A minibinder against a HicB family antitoxin, one variant at a time

Our starting design was a minibinder of 79 residues, set against a HicB family antitoxin from a Bacillota toxin-antitoxin system.

The target sequence: MKDNVLEYKGYYTLIRYDAHARKLRGVINGIDDYVDFSSDQVENIEQEFHQAVDDYLEFCKEVGKEPCKVYKGVFNVRIQPKLHRELVRISEMNGETLNAVVEKALQNYVQSC

The starting binder: QRSERWVLLIERSPNEYWFRVRTGGRSQAARAPGDGDSLAEFVEFIRRYFALLAFASRSSDSSSAEQLRAIEQFLRRLR

The binder laid its first strand alongside the target strand containing Tyr34, Val35 and Asp36. Binder Val7 and Leu9 pointed toward a target helix bearing Tyr56 and Phe59, while the binder's second helix lay over target Asp32, Asp33 and Tyr34. Every structure and every effect on binding you will meet here came from computation, with no experiment behind it. Changes always refer to the binder, and each variant was compared with the running best, initially this design.

We began with p.Leu8Pro, in the first strand, where leucine rested against target Tyr34 and shared a backbone hydrogen bond with it. The result was a large predicted loss, and the binder could no longer be placed reliably. Proline lacks an amide hydrogen and fits poorly within a sheet, so it probably disrupted the pairing of the strands.

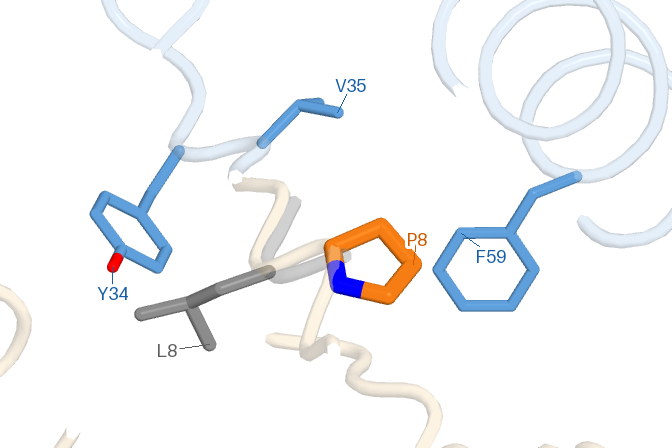
The p.Leu8Pro change near target Tyr34, Val35 and Phe59, with the old side chain gray, the new one orange and target residues blue. Each close-up shows one of several predicted models, with close polar atoms joined by dashes; the text goes by what most predictions agree on, which may be fewer bonds.

The next variant combined p.Leu9Met, p.Arg20Tyr and p.Phe74Gln. Leu9 had nestled among target Asp33, Tyr56, Phe59, Cys60 and Lys65. Arg20, in the second strand, had touched target Phe59 and Val63, and Phe74, in the second helix, had covered target Asp32, Asp33 and Tyr34. This variant was predicted to bind far worse and had no dependable pose. Both faces of the binder's strand-and-helix grip may have suffered, but we could not single out a cause.

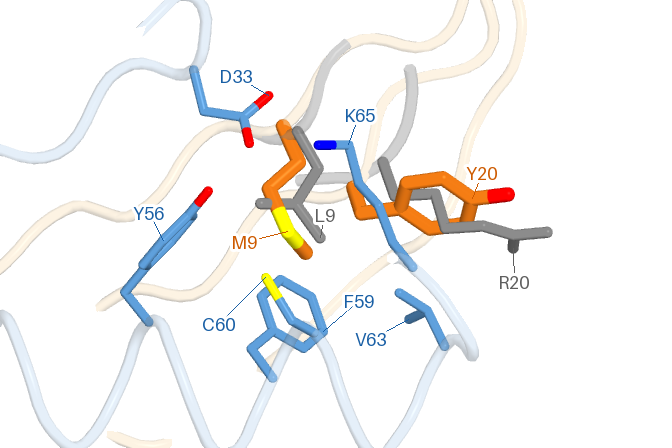
The p.Leu9Met and p.Arg20Tyr changes, with target Tyr56, Phe59, Cys60 and Val63.

Then p.Leu9Ala altered that nestled leucine alone. It gave a poorer predicted binder. Alanine reached only target Phe59, and contacts from the binder's second strand rearranged, with Arg20 replacing Arg22 as the partner of target Glu62. A methyl group was probably too small to fill the space between the target's strand and helix.

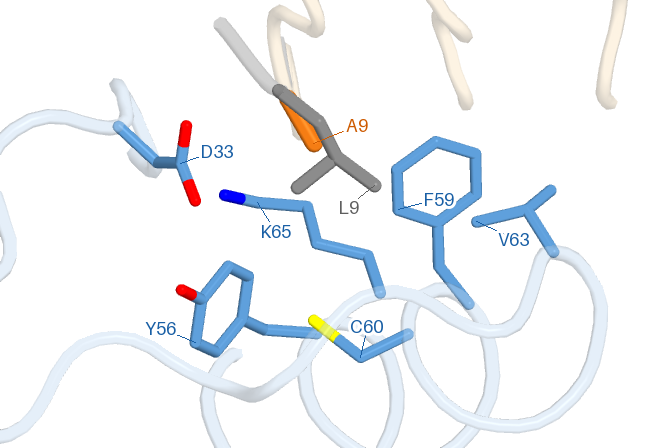
The p.Leu9Ala change among target Asp33, Tyr56, Phe59, Cys60 and Lys65.

Now consider p.Val7Gly, p.Leu8Gln and p.Arg22Glu together. Val7 had contacted target Val35, Tyr56 and Phe59, and Leu8 had lain on target Tyr34. Arg22 had leaned on target Phe59 and formed a salt bridge with Glu62. The predicted loss was large, and no trustworthy arrangement emerged. Lost hydrophobic contact, a more flexible strand and an acid facing an acid could each have contributed.

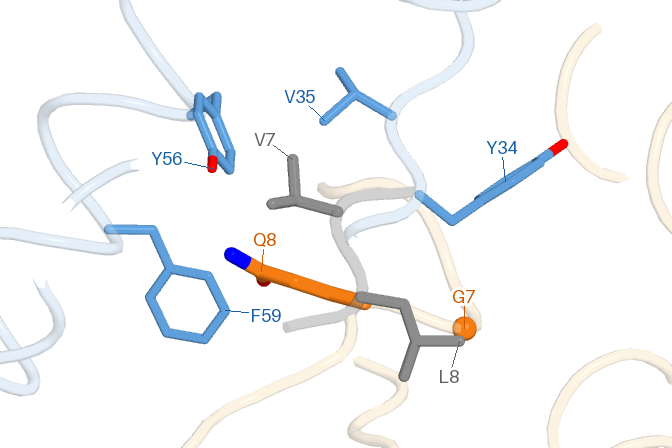
The p.Val7Gly and p.Leu8Gln changes laid onto the earlier pose, with target Tyr34, Val35, Tyr56 and Phe59.

With p.Trp6Gln we came to a first-strand residue whose ring touched target Tyr34 and whose backbone hydrogen-bonded to target Asp36. Predicted binding was about the same. Glutamine gave up the tyrosine contact but kept the backbone bonds, and binder Arg2 gained contact with target Asp40. Apparently the position did not require a large aromatic ring.

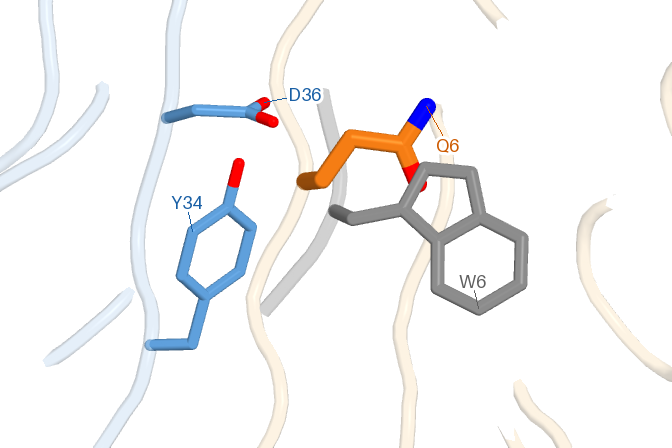
The p.Trp6Gln change beside target Tyr34 and Asp36.

In p.Leu8Arg, a long, charged side chain replaced the leucine paired with target Tyr34. This variant was predicted to bind worse. The pose shifted: arginine now lay against target Val35, Ala52 and Phe59, hydrogen-bonded to the Asp36 backbone and formed a salt bridge with Asp55. Binder Val7 took up contacts with target Tyr34 and Asp36, and binder Arg5 lost its hold on target Glu48, Gln51 and Ala52. The strand seems to have slipped out of register, at a cost the new salt bridge did not repay.

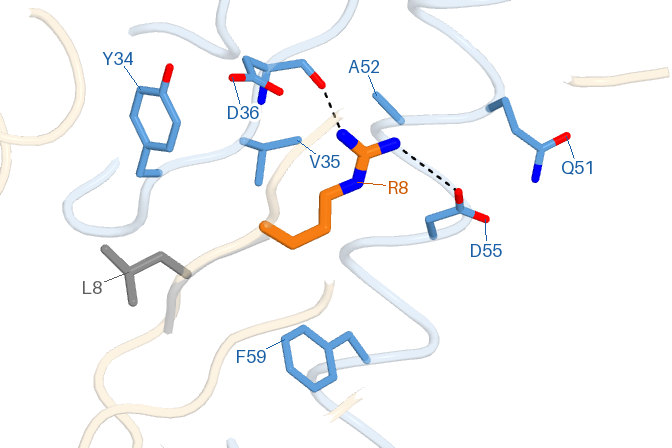
The p.Leu8Arg change, with target Tyr34, Val35, Asp36, Ala52, Asp55 and Phe59.

Just before the first strand came p.Arg5Asn. This loop arginine had formed salt bridges with target Glu48 and Asp55 and touched Gln51 and Ala52. Predicted binding hardly moved. Asparagine exchanged all of that for a hydrogen bond to the backbone of target Asp36. The salt bridges may have been worth little, as is common where water competes for charged groups.

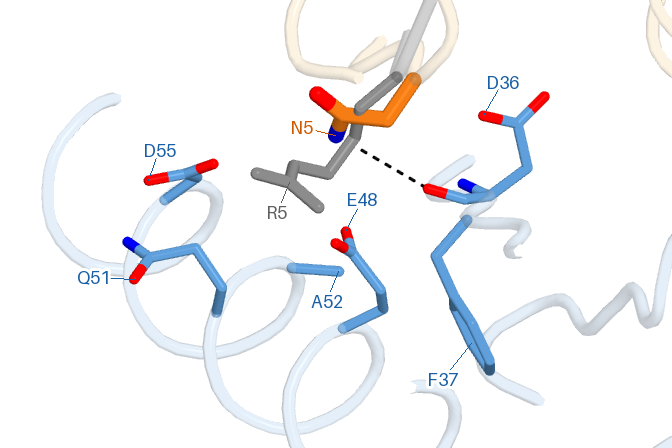
The p.Arg5Asn change, with target Asp36, Glu48, Gln51, Ala52 and Asp55.

Another variant brought together p.Ser3Leu, p.Val7Pro and p.Gln67Pro. Ser3, in the opening loop, had no lasting target contact. Val7 sat against target Val35, Tyr56 and Phe59, and Gln67, in the second helix, hydrogen-bonded to target Asp36. It was a far poorer predicted binder, with an uncertain placement. Proline could have distorted either the strand or the helix, though no change was tested separately.

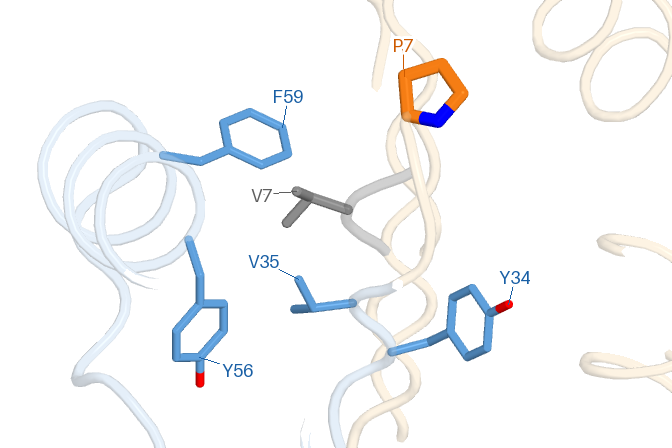
The p.Val7Pro change laid onto the earlier pose, with target Tyr34, Val35, Tyr56 and Phe59.

Near the amino terminus, p.Arg2Glu reversed the charge of a loop residue with no steady target partner. The prediction stayed essentially level. Glu2 made a backbone hydrogen bond with target Asp40, and binder Ser3 met target Ser39 and Glu48, while binder Ser27 left target Phe59. This tail seemed able to rearrange with little consequence.

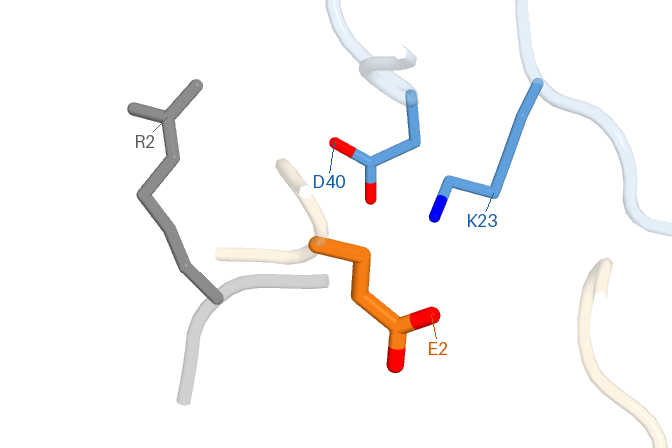
The p.Arg2Glu change near target Lys23 and Asp40, with the old binder laid onto the new pose.

Next, p.Arg22Lys replaced the second-strand arginine that touched target Phe59 and paired with Glu62. There was no appreciable predicted gain or loss. Lysine kept both interactions, presumably because it also offers a hydrocarbon stem ending in a positive charge.

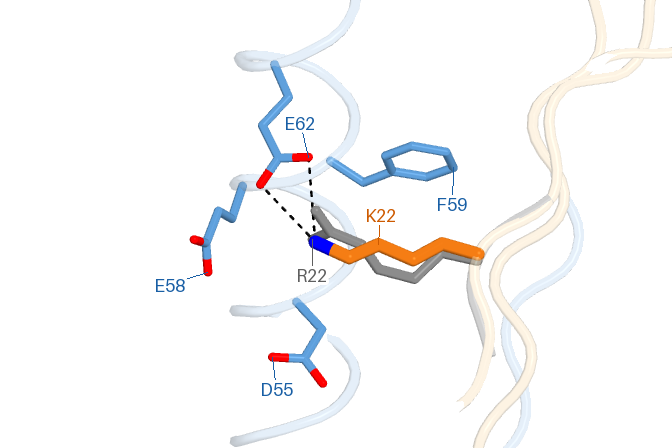
The p.Arg22Lys change, with target Asp55, Glu58, Phe59 and Glu62.

Its neighbour was the site of p.Val21Phe, where valine only grazed target Phe59. This variant was predicted to bind about as well as the running best. Phenylalanine also merely brushed that ring, although binder Arg22 gained a hydrogen bond to the backbone of target Asp55. The extra bulk apparently found little target surface to cover.

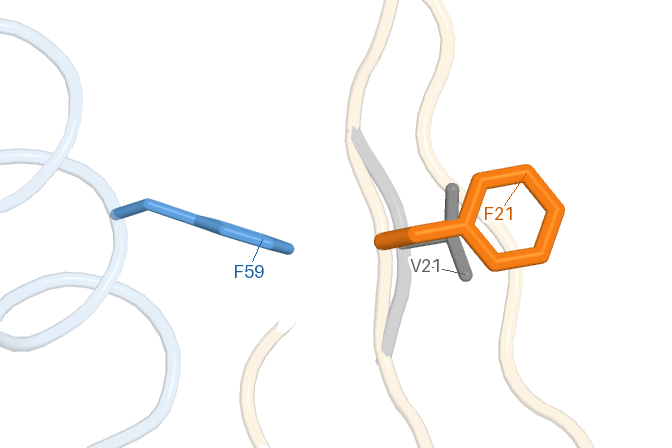
The p.Val21Phe change near target Phe59.

With p.Trp6Met we returned to the tryptophan that touched target Tyr34 and bonded through its backbone to Asp36. This was a predicted gain, and the variant became the running best. Methionine preserved those interactions. Binder Arg2 and Ser3 gained contacts with target Asp40 and Ser39, respectively, and binder Glu66 was no longer close to the like-charged target Asp18. A flexible nonpolar chain may have fitted the tyrosine more comfortably than tryptophan while keeping the contact glutamine lost, though the distant adjustments could also have mattered.

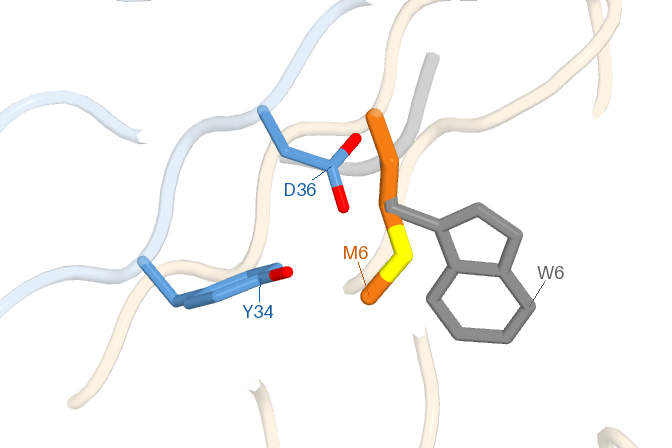
The p.Trp6Met change beside target Tyr34 and Asp36.

On that Met6 background came p.Ser63Val, in the loop before the second helix, where serine now only skimmed target Ala21 and Arg25. The variant was a better predicted binder and took over as the running best. Valine had no steady target contact. Binder Gln1 gained a backbone hydrogen bond to target Asp40, but binder Glu66 again approached target Asp18. These contacts did not clearly explain the result.

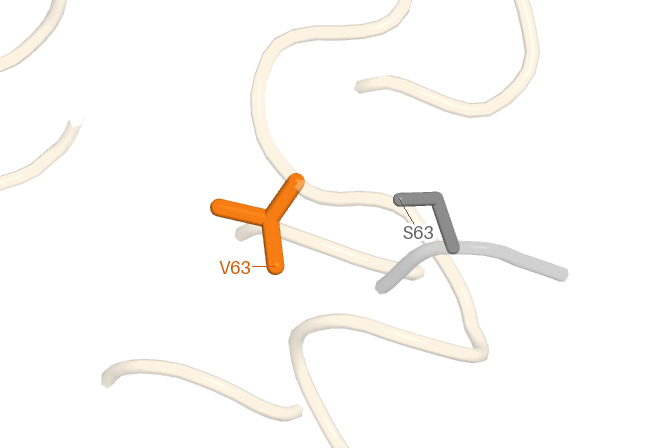
The p.Ser63Val change, with the old binder laid onto the new pose and no target residue close enough to draw.

Keeping Met6 and Val63, the next variant added p.Val7Ile, p.Phe19Leu and p.Arg20Ala. Val7 then touched target Val35, Asp55, Tyr56 and Phe59. In the second strand, Phe19 had no regular target contact, while Arg20 touched target Phe59 and Val63. The combination was predicted to bind better, and all three changes entered the running best.

Ile7 kept the same partners, Leu19 stayed clear of the target, and Ala20 retained only target Phe59. Binder Trp18 reached target Val63, binder Ser27 met target Phe59, and binder Ile10 met target Asp32, while the tail lost contacts with target Asp40 and Gln41. Isoleucine may have filled its site more fully, and alanine may have made room for neighbours, but the credit belonged to the set.

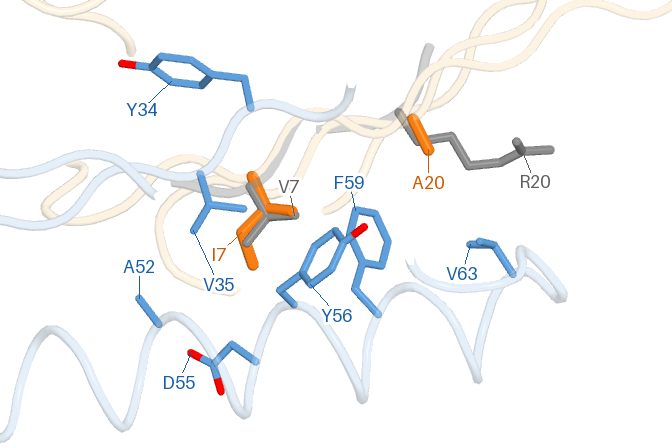
The p.Val7Ile and p.Arg20Ala changes, with target Val35, Asp55, Tyr56, Phe59 and Val63.

From this design, p.Ile71Met altered a second-helix residue resting on target Tyr34. Predicted binding was practically unchanged. Methionine maintained the contact, while binder Glu4 gained a backbone bond with target Ser38 and binder Arg22 a salt bridge with target Asp55. Either nonpolar side chain seemed adequate against the ring.

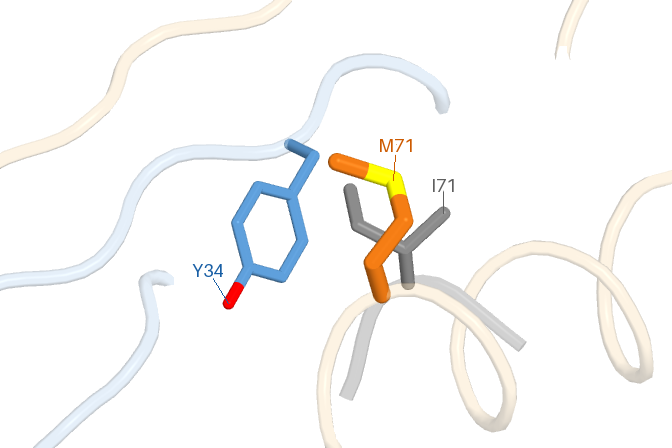
The p.Ile71Met change beside target Tyr34.

We then saw p.Met6Asn, p.Leu9Tyr and p.Phe74Asp in combination. Met6 had contacted target Tyr34 and Asp36, Leu9 had occupied the site by target Tyr56, Phe59 and Cys60, and Phe74 had covered target Asp32, Asp33 and Tyr34. A large predicted loss followed, with no credible docked structure. Tyrosine may have crowded the leucine's site, and aspartate may have been repelled by the target's aspartates, but the effects could not be separated.

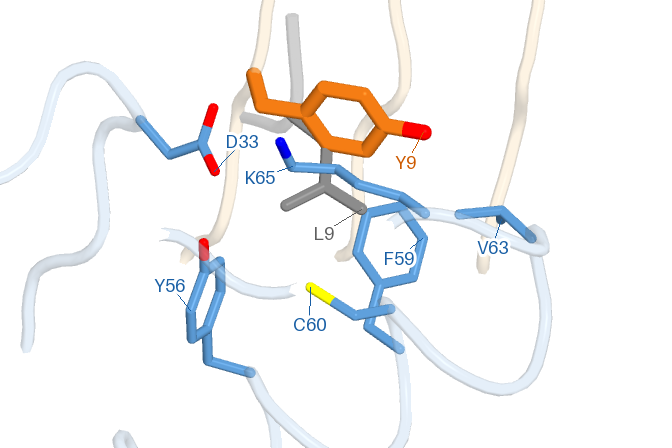
The p.Leu9Tyr change among target Asp33, Tyr56, Phe59, Cys60 and Lys65.

Farther along the first strand, p.Glu11Val replaced a glutamate in only glancing contact with target Lys65. This variant was predicted to bind far worse. Valine made marginal contact with target Val63 and Lys65. Binder Ile10 lost target Asp32 and gained a backbone hydrogen bond to target Lys65, while binder Glu4 and Arg5 picked up target Ser38 and Phe37, respectively. Losing a negative charge near the lysine may have mattered, but the contacts did not account for so large a drop.

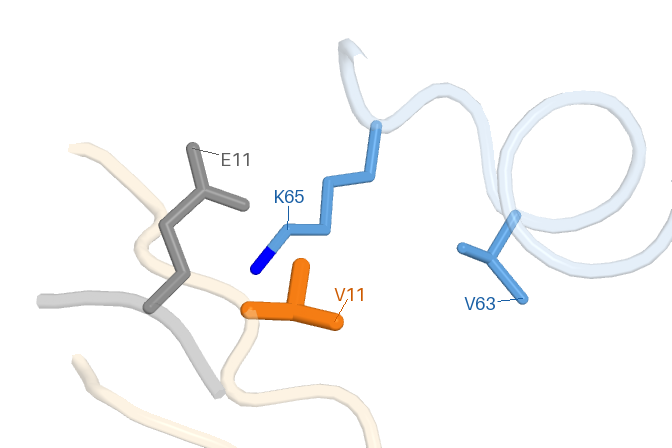
The p.Glu11Val change near target Val63 and Lys65.

Take now p.Glu4Asp, p.Leu8Ala and p.Val43Lys. Glu4, in the opening loop, had brushed target Asp36 and Ser38. Leu8 had both side-chain and backbone contact with target Tyr34, and Val43, in the first helix, had no persistent target contact. The outcome was a predicted loss. Asp4 gained a salt bridge with target Lys23 and backbone bonds with Ser38, and binder Arg22 paired with target Asp55. Lys43 stayed away from the interface, and Ala8 kept only its backbone bond. Uncovering the tyrosine was a plausible cause, although this variant did not isolate it.

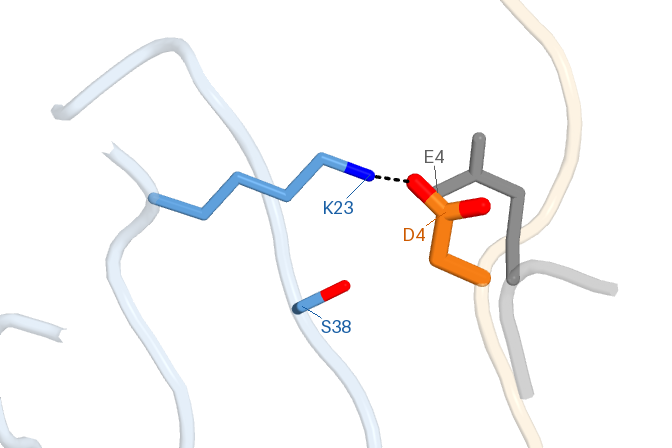
The p.Glu4Asp change, with target Lys23 and Ser38.

The best design overall therefore carried p.Trp6Met, p.Val7Ile, p.Phe19Leu, p.Arg20Ala and p.Ser63Val. It was a far better predicted binder than the start, with a confidently modelled interface.

Its sequence: QRSERMILLIERSPNEYWLAVRTGGRSQAARAPGDGDSLAEFVEFIRRYFALLAFASRSSDSVSAEQLRAIEQFLRRLR

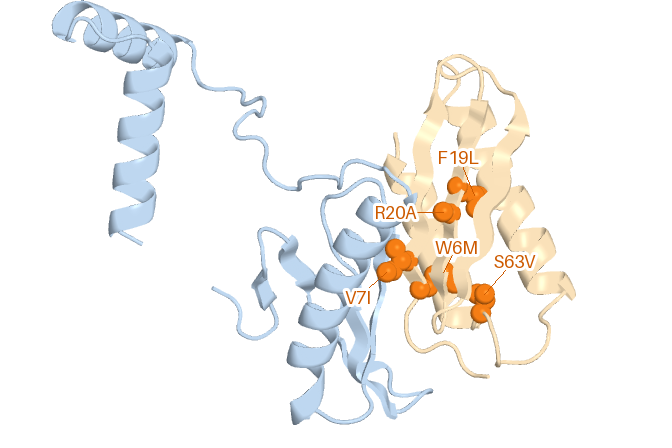
The final complex, with the target pale blue, the binder pale orange and side chains that differ from the start as orange spheres.

So what did this target want? The predictions favored an unbroken binder strand from position 6 to 10, paired with target Asp33 through Asp36 and nonpolar on both faces. Toward target Tyr56 and Phe59, they favored leucine at 9 and a branched residue at 7, where isoleucine arrived together with Leu19 and Ala20. Toward target Tyr34, they favored methionine at 6 and leucine at 8, backed by the second helix, with isoleucine or methionine at 71. Phe74 stayed in the best design but was never changed alone.

At the edges, the predictions favored keeping binder Glu11 and adopting binder Val63, for reasons the contacts left unclear. They accepted arginine or lysine at 22, facing target Glu62, and gave little reward for extra polar contacts from the tail. What they disfavored was proline in the pairing strand, arginine at 8, alanine at 9, valine at 11, and combinations that stripped nonpolar cover from target Tyr34.